The target is a DUF2922 domain-containing protein from Vagococcus, possibly a single domain of it.

Target sequence: MKKLRMVFLNADGKKVTFNQTNCHQELTGEVVKGFMDGVAALKLISKDGILQYELPQSADYVETIVTELF

Starting nanobody, numbered sequentially along the chain: QVQLVQSGGGLVQAGGSLRLSCAASVRLELIFLMGWYRQAPGKQRELVADILSDGDTNYADSGKGRFTISRDNAKNTVYLQMNRLKPEDTAVYYCHAVYLDRGFNEAWGQGTQVTVSS

Here is the predicted structure of the unmutated complex.
Amino acid sequence: MKKLRMVFLNADGKKVTFNQTNCHQELTGEVVKGFMDGVAALKLISKDGILQYELPQSADYVETIVTELF
Amino acid sequence: QVQLVQSGGGLVQAGGSLRLSCAASVRLELIFLMGWYRQAPGKQRELVADILSDGDTNYADSGKGRFTISRDNAKNTVYLQMNRLKPEDTAVYYCHAVYLDRGFNEAWGQGTQVTVSS
């Protein structure tokens, strides 16, 4: 099962990554970008005075496949 | 659609404590962020605290050090523990959720009155 990795830039221009598990597995980039834009518009989450989810940067699905050889 | 049902609240003397509860209709892991807002008469609704699905928490300055947001995943419930309450904490408190379901979605609880007497 893939997790959705969403990367934002914070107010200092540094990457902040959020991994969403238990999500729809075939969302389009447009839908995910729209979600991230909505989160950024909230402007509510800060750490040490720095807004975290300020600018959507990228998103992708991530899956780890383990193949047992023995 | 995520539904949020609030409980708790009421009248308390200054210096007292209250615990607000917000039960979600889905597992909390499916919700990006849950939080609490408040609105006093004649004022804009303001954030009090939030908690992300990974457990990370954030607090507004007005309640920092006095308010604690927490969750119980088994009960699909988020809590706001409010200690050392002041008359200026008097407001209607609203539970809030942000979630990804084919786009940006929000849900709001019905609101609960908190009144702090001096």

All structures and binding outcomes here are computed, not measured.

Candidate 1 changes the binder's Arg27 to Tyr and Phe32 to Trp in CDR1, and Phe104 to Leu in CDR3. On the target, Arg27 grazes Asn22, Phe32 packs against Phe18, Phe35 and Val39, and Phe104 covers helical Phe35, Gly38, Val39 and Leu42. How does it compare with the starting design, the initial reference?

Prediction: It ranks about the same, so the reference stays. The pose shifts, but Trp32 and Leu104 keep their predecessors' partners. Trp32 also reaches target Tyr53, and Tyr27 brushes target His24. Both packing sites appear to tolerate another hydrophobic side chain.

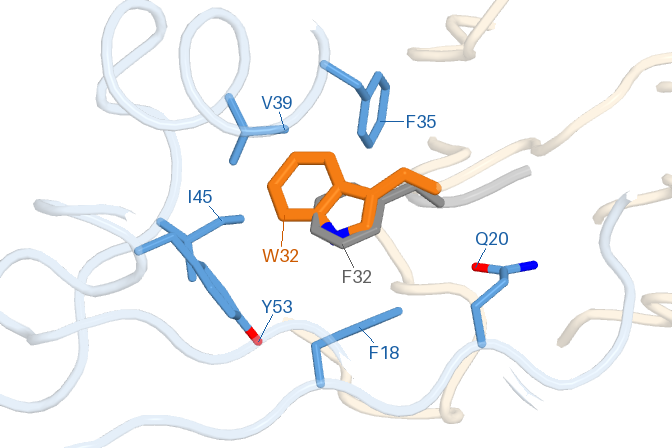
Phe32 to Trp near target Phe18, Phe35, Val39 and Tyr53, with the old side chain gray, the new one orange and target residues blue. These views use one predicted model apiece and draw its polar contacts as dashes; the text goes by what most predictions agree on, which may be fewer bonds.

Candidate 2 changes Leu52 to Gln in CDR2 and Tyr99 to Phe in CDR3. Leu52 rests against target Phe18 and Tyr53, while Tyr99 only skims target Phe35. What follows?

Prediction: The candidate ranks lower. Gln52 packs against and hydrogen-bonds to Tyr53 but loses Phe18, and Phe99 remains marginal. The polar bond probably fails to repay the lost hydrophobic contact.

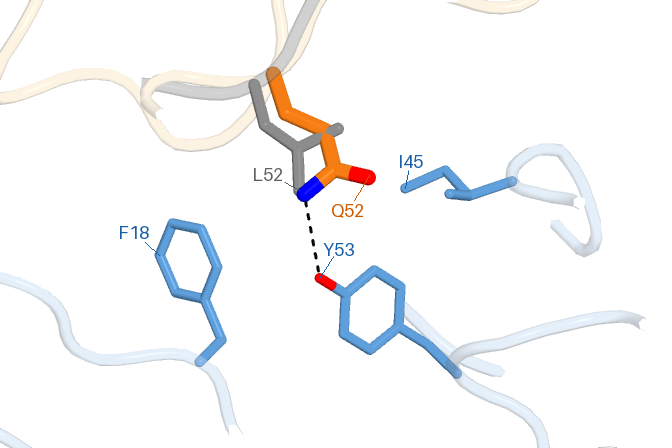
Leu52 to Gln beside target Phe18, Ile45 and Tyr53.

Candidate 3 changes Phe32 to Arg, Ser53 to Ala and Phe104 to Trp. Both phenylalanines lie against target Phe35 and Val39, and CDR2's Ser53 grazes target Phe18 and Gln20. How does it fare?

Prediction: It is strongly disfavored by the calculation, which finds no reliable binding arrangement. Burying charged arginine among nonpolar residues is a plausible cause, though bulky Trp104 could also contribute.

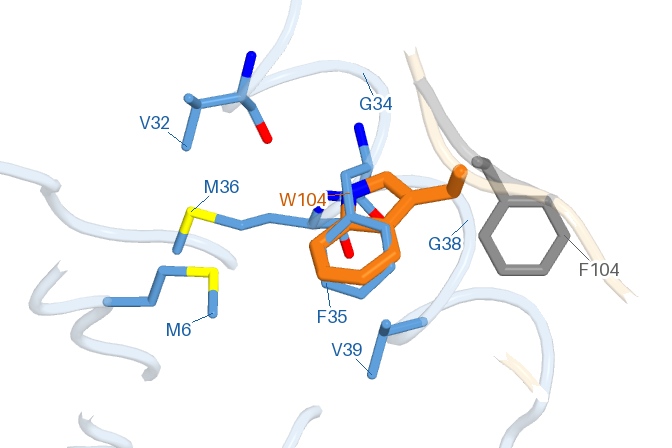
Phe104 to Trp, overlaid on the reference pose, near target Phe35, Gly38 and Val39.

Candidate 4 changes Leu100 to Ile and Arg102 to Tyr, both in CDR3. Leu100 contacts target Leu27 and Phe35, and Arg102 lightly touches target His24, Leu27 and Val31. What is the effect?

Prediction: The predicted effect is positive, and this becomes the reference. Ile100 adds target Val32 to its partners, and Tyr102 settles against His24 and Leu27. A flat ring may cover this target loop better than flexible arginine, although either substitution could supply the gain.

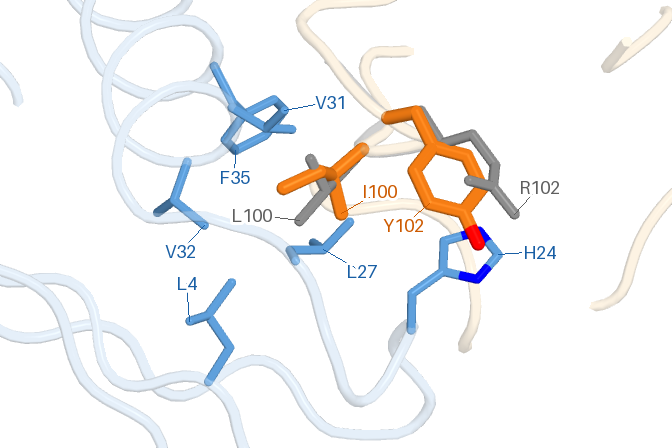
Leu100 to Ile and Arg102 to Tyr near target His24, Leu27, Val32 and Phe35.

Candidate 5 changes Ile31 to Phe and Leu33 to Val in CDR1. Ile31 has no consistent target partner, and Leu33 currently sits against target Leu44. Where does it rank?

Prediction: It ranks higher, and both substitutions carry forward. Val33 keeps Leu44, while Phe31 merely brushes target Gln20. The binder's Phe32 gains target Tyr53 as its Asp54 leaves target Phe18, so the benefit may come indirectly from reseating CDR1.

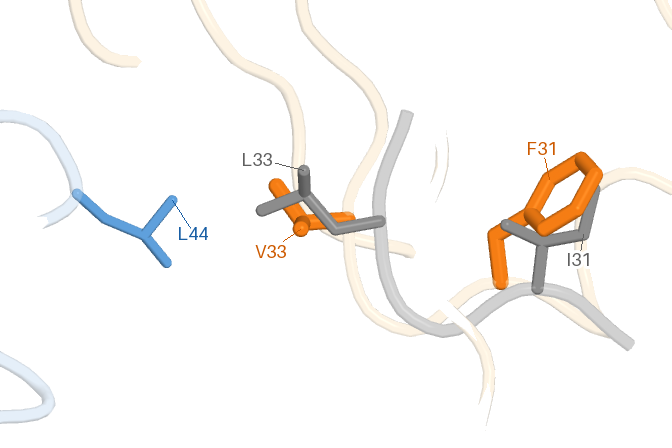
Leu33 to Val and Ile31 to Phe, with target Leu44.

Candidate 6 changes Leu52 to Tyr and Ser53 to Thr. Leu52 packs against target Phe18 and Tyr53, and Ser53 just reaches Phe18. Does predicted affinity move?

Prediction: It is essentially unchanged, and the reference stays. Tyr52 keeps both partners and adds target Leu44, while Thr53 packs against Phe18. Extra contacts do not guarantee a gain, though keeping Phe18 may explain why tyrosine is tolerated here.

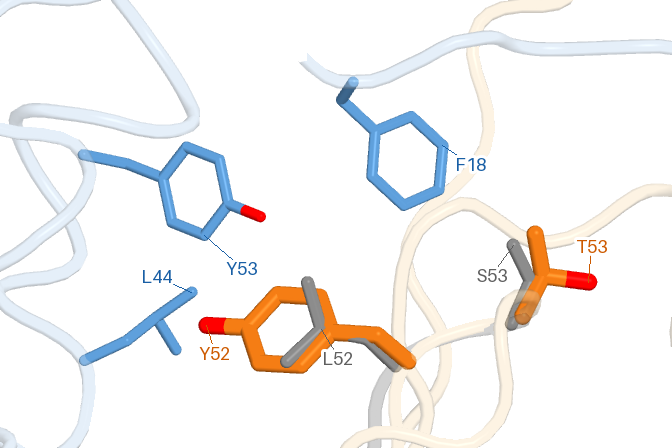
Leu52 to Tyr and Ser53 to Thr near target Phe18, Leu44 and Tyr53.

Candidate 7 changes Tyr99 to Trp, Ile100 to Leu and Tyr102 to Gly. On the target, Tyr99 skims Phe35 and Ile100 contacts Leu27, Val32 and Phe35. Tyr102 lies against Leu27 and His24, now hydrogen-bonding to the latter. What happens?

Prediction: Predicted affinity is lower. Trp99 stays peripheral, Leu100 loses Val32, and Gly102 retains only faint contact with target Leu27 and Val31. The binder's Glu29 also loses its backbone hydrogen bond to target Gln20. Removing the ring at 102 is a likely cost.

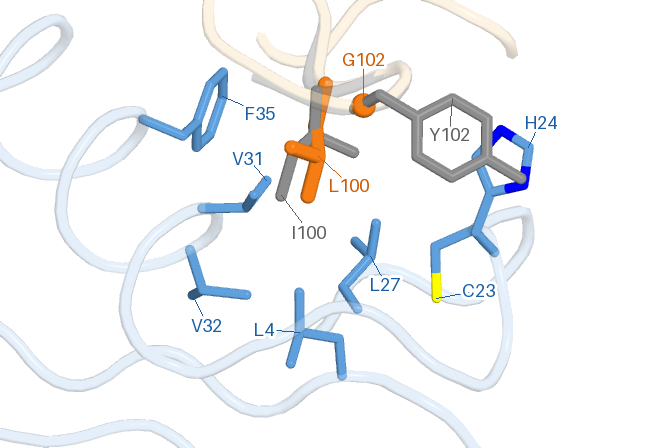
Ile100 to Leu and Tyr102 to Gly near target His24, Leu27, Val32 and Phe35.

Candidate 8 changes Asp50 to Gln and Asn58 to Asp in CDR2, along with Tyr99 to Trp. On the target, Asp50 grazes Leu44 and Ile45, Asn58 contacts Ile45 and hydrogen-bonds to Lys47, and Tyr99 skims Phe35. How does it compare?

Prediction: It is predicted to bind more tightly and becomes the reference. Gln50 packs against Ile45 and hydrogen-bonds to its backbone. Asp58 packs against Ile45 and Lys47 and forms a salt bridge with the lysine, as the binder's Asp56 already does. Trp99 remains marginal, so a better match to this target loop is the likelier explanation.

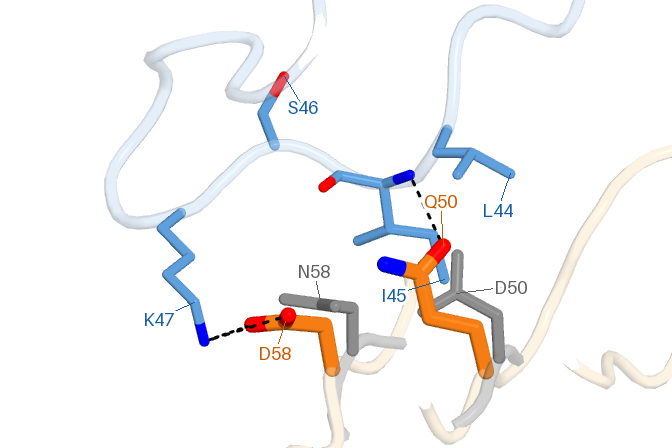
Asn58 to Asp and Asp50 to Gln beside target Leu44, Ile45, Ser46 and Lys47.

Candidate 9 changes Tyr102 to Thr and Phe104 to His. Tyr102 engages target His24 and Leu27, and Phe104 covers the target helix from Phe35 to Leu42. What is the outcome?

Prediction: The calculation disfavors it. Thr102 only grazes the target, His104 has no lasting contact, and the binder's Asp101 loses its hydrogen bond to His24. Threonine is probably too small to replace the ring, and histidine too polar for the helix surface.

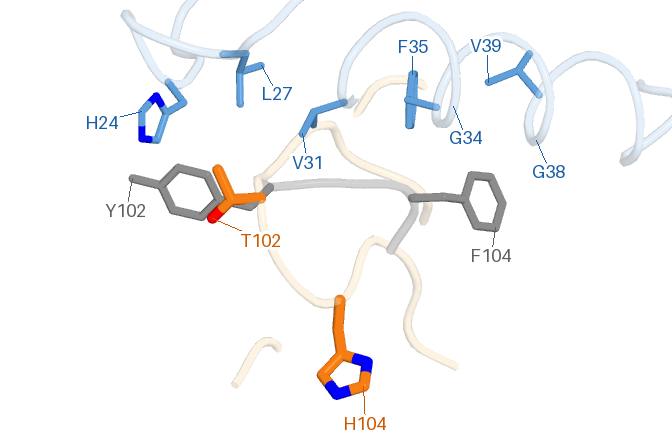
Tyr102 to Thr and Phe104 to His near target His24, Leu27, Phe35 and Val39.

Candidate 10 changes Gln50 to Asp and Asp101 to Glu. Gln50 packs against target Ile45 and bonds to its backbone, while CDR3's Asp101 hydrogen-bonds to target His24. Which way does the ranking go, if either?

Prediction: It ranks lower. Asp50 preserves the Ile45 interactions, but Glu101 loses the hydrogen bond and only brushes His24 and target Leu27. The longer acid may misplace its carboxylate, though restoring a charge at 50 could also matter.

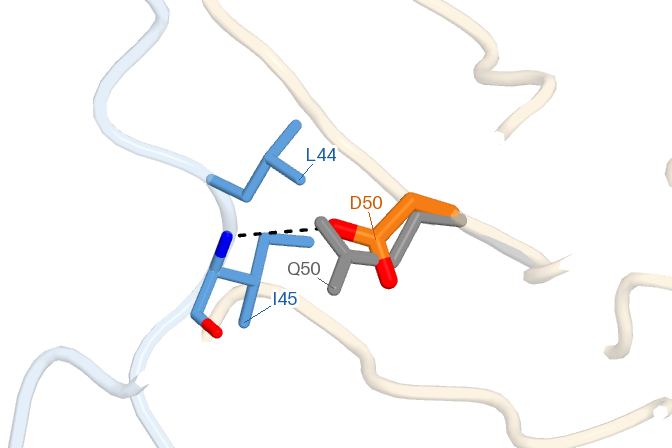
Gln50 to Asp beside target Leu44 and Ile45.

Candidate 11 changes Ser53 to Asp, Val98 to Thr and Ile100 to Phe. On the target, Ser53 grazes Phe18 and Gln20, CDR3's Val98 contacts Phe35, and Ile100 fits against Leu27, Val32 and Phe35. How does it fare?

Prediction: Predicted affinity is far lower, and no dependable pose emerges. Phe100 may crowd its site, while Thr98 and Asp53 bring polar groups near aromatic surfaces. Their effects cannot be separated.

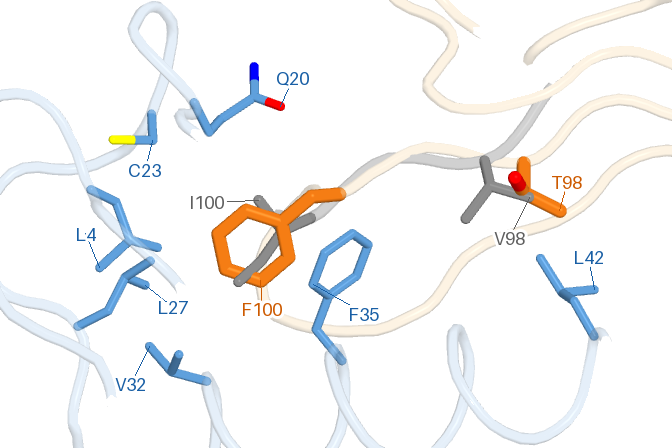
Ile100 to Phe and Val98 to Thr near target Leu27, Val32 and Phe35.

Candidate 12 changes Phe32 to Gln, Gln50 to Glu and Ile100 to Asp. On the target, Phe32 now contacts Met6, Phe18, Phe35, Val39 and Tyr53, Gln50 holds Ile45, and Ile100 meets Leu27, Val32 and Phe35. What follows?

Prediction: The predicted effect is strongly negative, leaving the pose uncertain. Polar residues at 32 and 100 would give up hydrophobic packing and be costly to bury, which probably outweighs the change at 50.

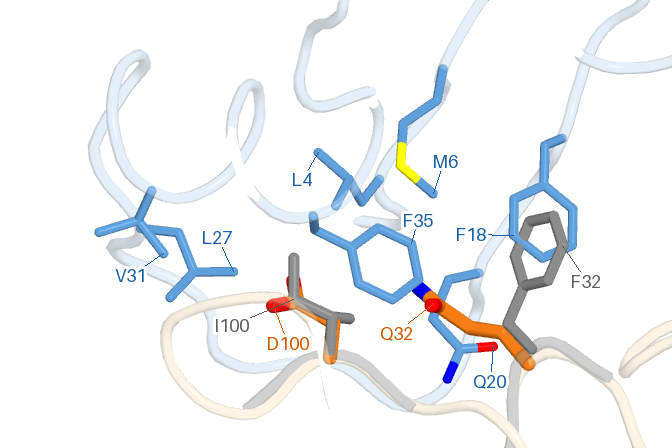
Phe32 to Gln and Ile100 to Asp near target Met6, Phe18, Leu27 and Phe35.

Candidate 13 changes Tyr59 to Leu in CDR2 and Ile100 to Val. Tyr59 skims target Ile45, and Ile100 contacts target Leu27, Val32 and Phe35. What is the effect?

Prediction: The ranking holds about level, and the reference stays. Leu59 remains peripheral, and Val100 keeps Leu27 and Phe35 but loses Val32. The binder's Tyr102 loses its hydrogen bond to target His24, while Asp101 gains packing there. Neither lost interaction seems essential.

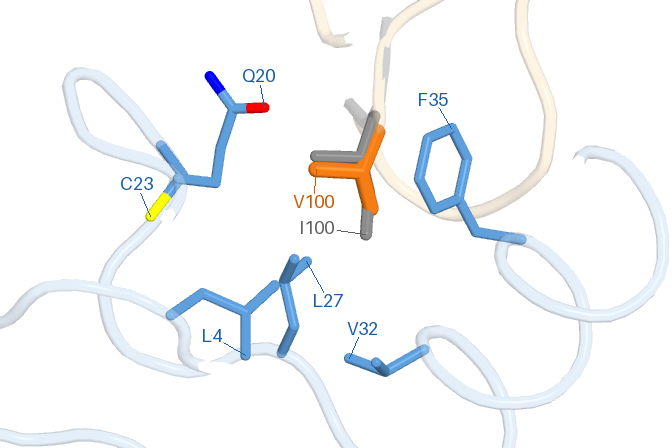
Ile100 to Val near target Leu27, Val32 and Phe35.

Candidate 14 changes Val33 to Trp and His96 to Met. Val33 rests against target Leu44, and CDR3's His96 grazes target Leu42. How does it compare?

Prediction: It is predicted to bind more weakly. Both positions keep their partners, but the binder's Phe32 loses target Tyr53, and Glu29 loses its backbone bond to target Gln20. Tryptophan's bulk may displace CDR1.

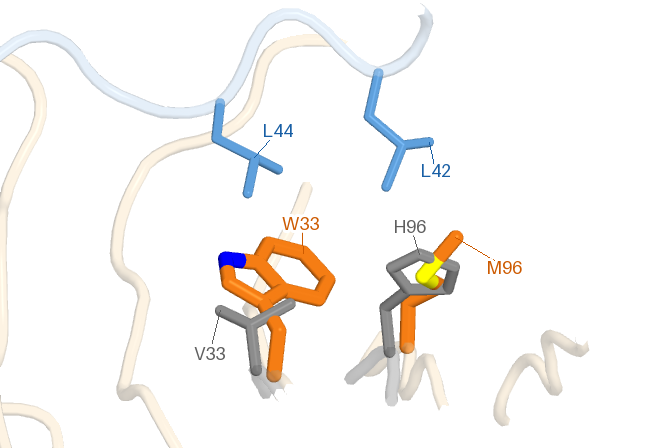
Val33 to Trp and His96 to Met beside target Leu42 and Leu44.

Candidate 15 changes Phe32 to Tyr and Tyr102 to Leu. Phe32 sits among target Met6, Phe18, Phe35, Val39 and Tyr53, and Tyr102 engages target His24 and Leu27. Where does it rank?

Prediction: It ranks below the reference. Tyr32 loses Tyr53, and Leu102 packs only against His24, without a hydrogen bond. A hydroxyl may sit poorly in the nonpolar site at 32, and leucine may cover less of the target loop than a ring does.

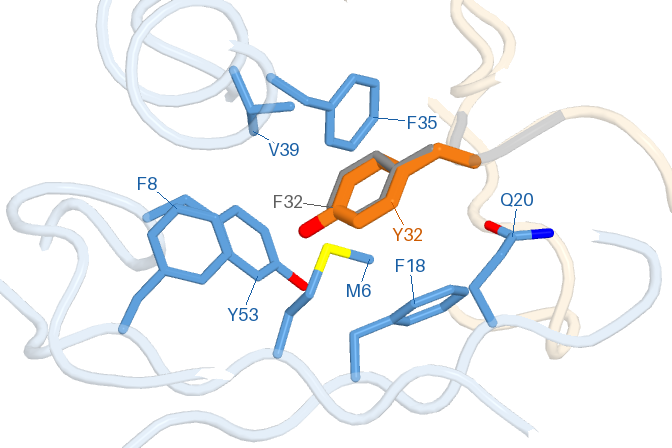
Phe32 to Tyr among target Met6, Phe18, Phe35, Val39 and Tyr53.

Candidate 16 changes Asp56 to Pro and Ile100 to Gly. CDR2's Asp56 forms a salt bridge with target Lys47, and Ile100 packs against target Leu27, Val32 and Phe35. What happens?

Prediction: The calculation heavily disfavors it. Pro56 makes no stable contact, the binder's Asp58 also loses Lys47, and Gly100 only skims Leu27 and Phe35. Losing charge pairing and hydrophobic packing together probably explains the size of the drop.

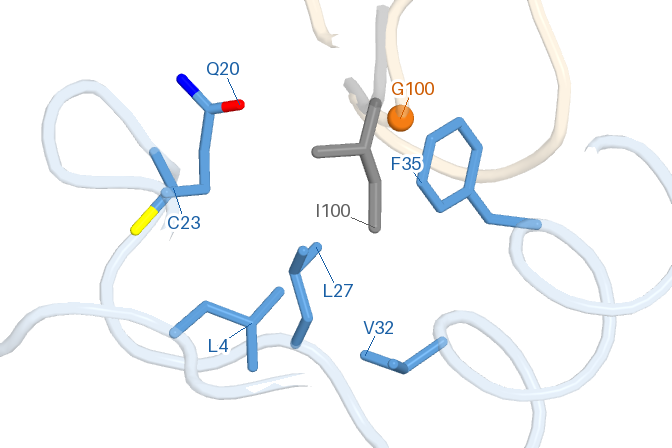
Ile100 to Gly near target Leu27, Val32 and Phe35.

Candidate 17 changes Phe31 to Tyr and Tyr59 to Trp. The original residues lightly touch target Gln20 and Ile45, respectively. How does it fare?

Prediction: The predicted effect is negative. Both new residues make the same faint contacts as before, so the contacts do not explain the decline.

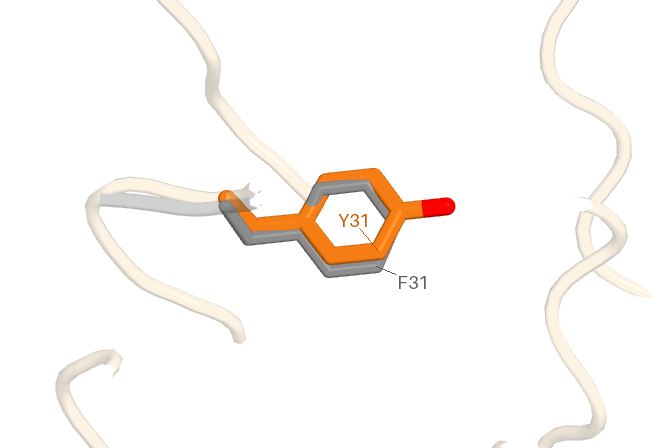
Phe31 to Tyr, with no target residue close enough to be drawn.

The best design overall is candidate 8, which ranks far higher than the start and has a confidently predicted interface. It carries Ile31 to Phe, Leu33 to Val, Asp50 to Gln, Asn58 to Asp, Tyr99 to Trp, Leu100 to Ile and Arg102 to Tyr.

Final sequence: QVQLVQSGGGLVQAGGSLRLSCAASVRLELFFVMGWYRQAPGKQRELVAQILSDGDTDYADSGKGRFTISRDNAKNTVYLQMNRLKPEDTAVYYCHAVWIDYGFNEAWGQGTQVTVSS

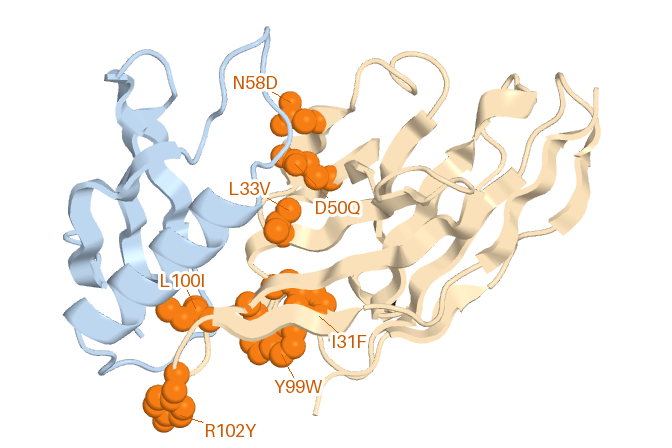
The final complex, with the target pale blue, the binder pale orange and side chains that differ from the start as orange spheres.

For this target, the predictions favor hydrophobic coverage of Phe35 and the surface around it. Binder position 32 suits phenylalanine, with tryptophan apparently tolerated, and 104 suits phenylalanine or leucine. Position 100 suits isoleucine or valine, supported by Val98. Leucine or tyrosine at 52 covers target Phe18 and Tyr53, and compact Val33 meets target Leu44.

Around that core, the predictions favor Tyr102 and Asp101 at target His24, Gln50 at the Ile45 backbone, and aspartates at 56 and 58 facing Lys47. They argue against charged or strongly polar residues at 32, 100 and 104, glycine or phenylalanine at 100, tryptophan at 33, and loss of the ring at 102. Because every candidate combines substitutions, these preferences for individual positions remain inferences.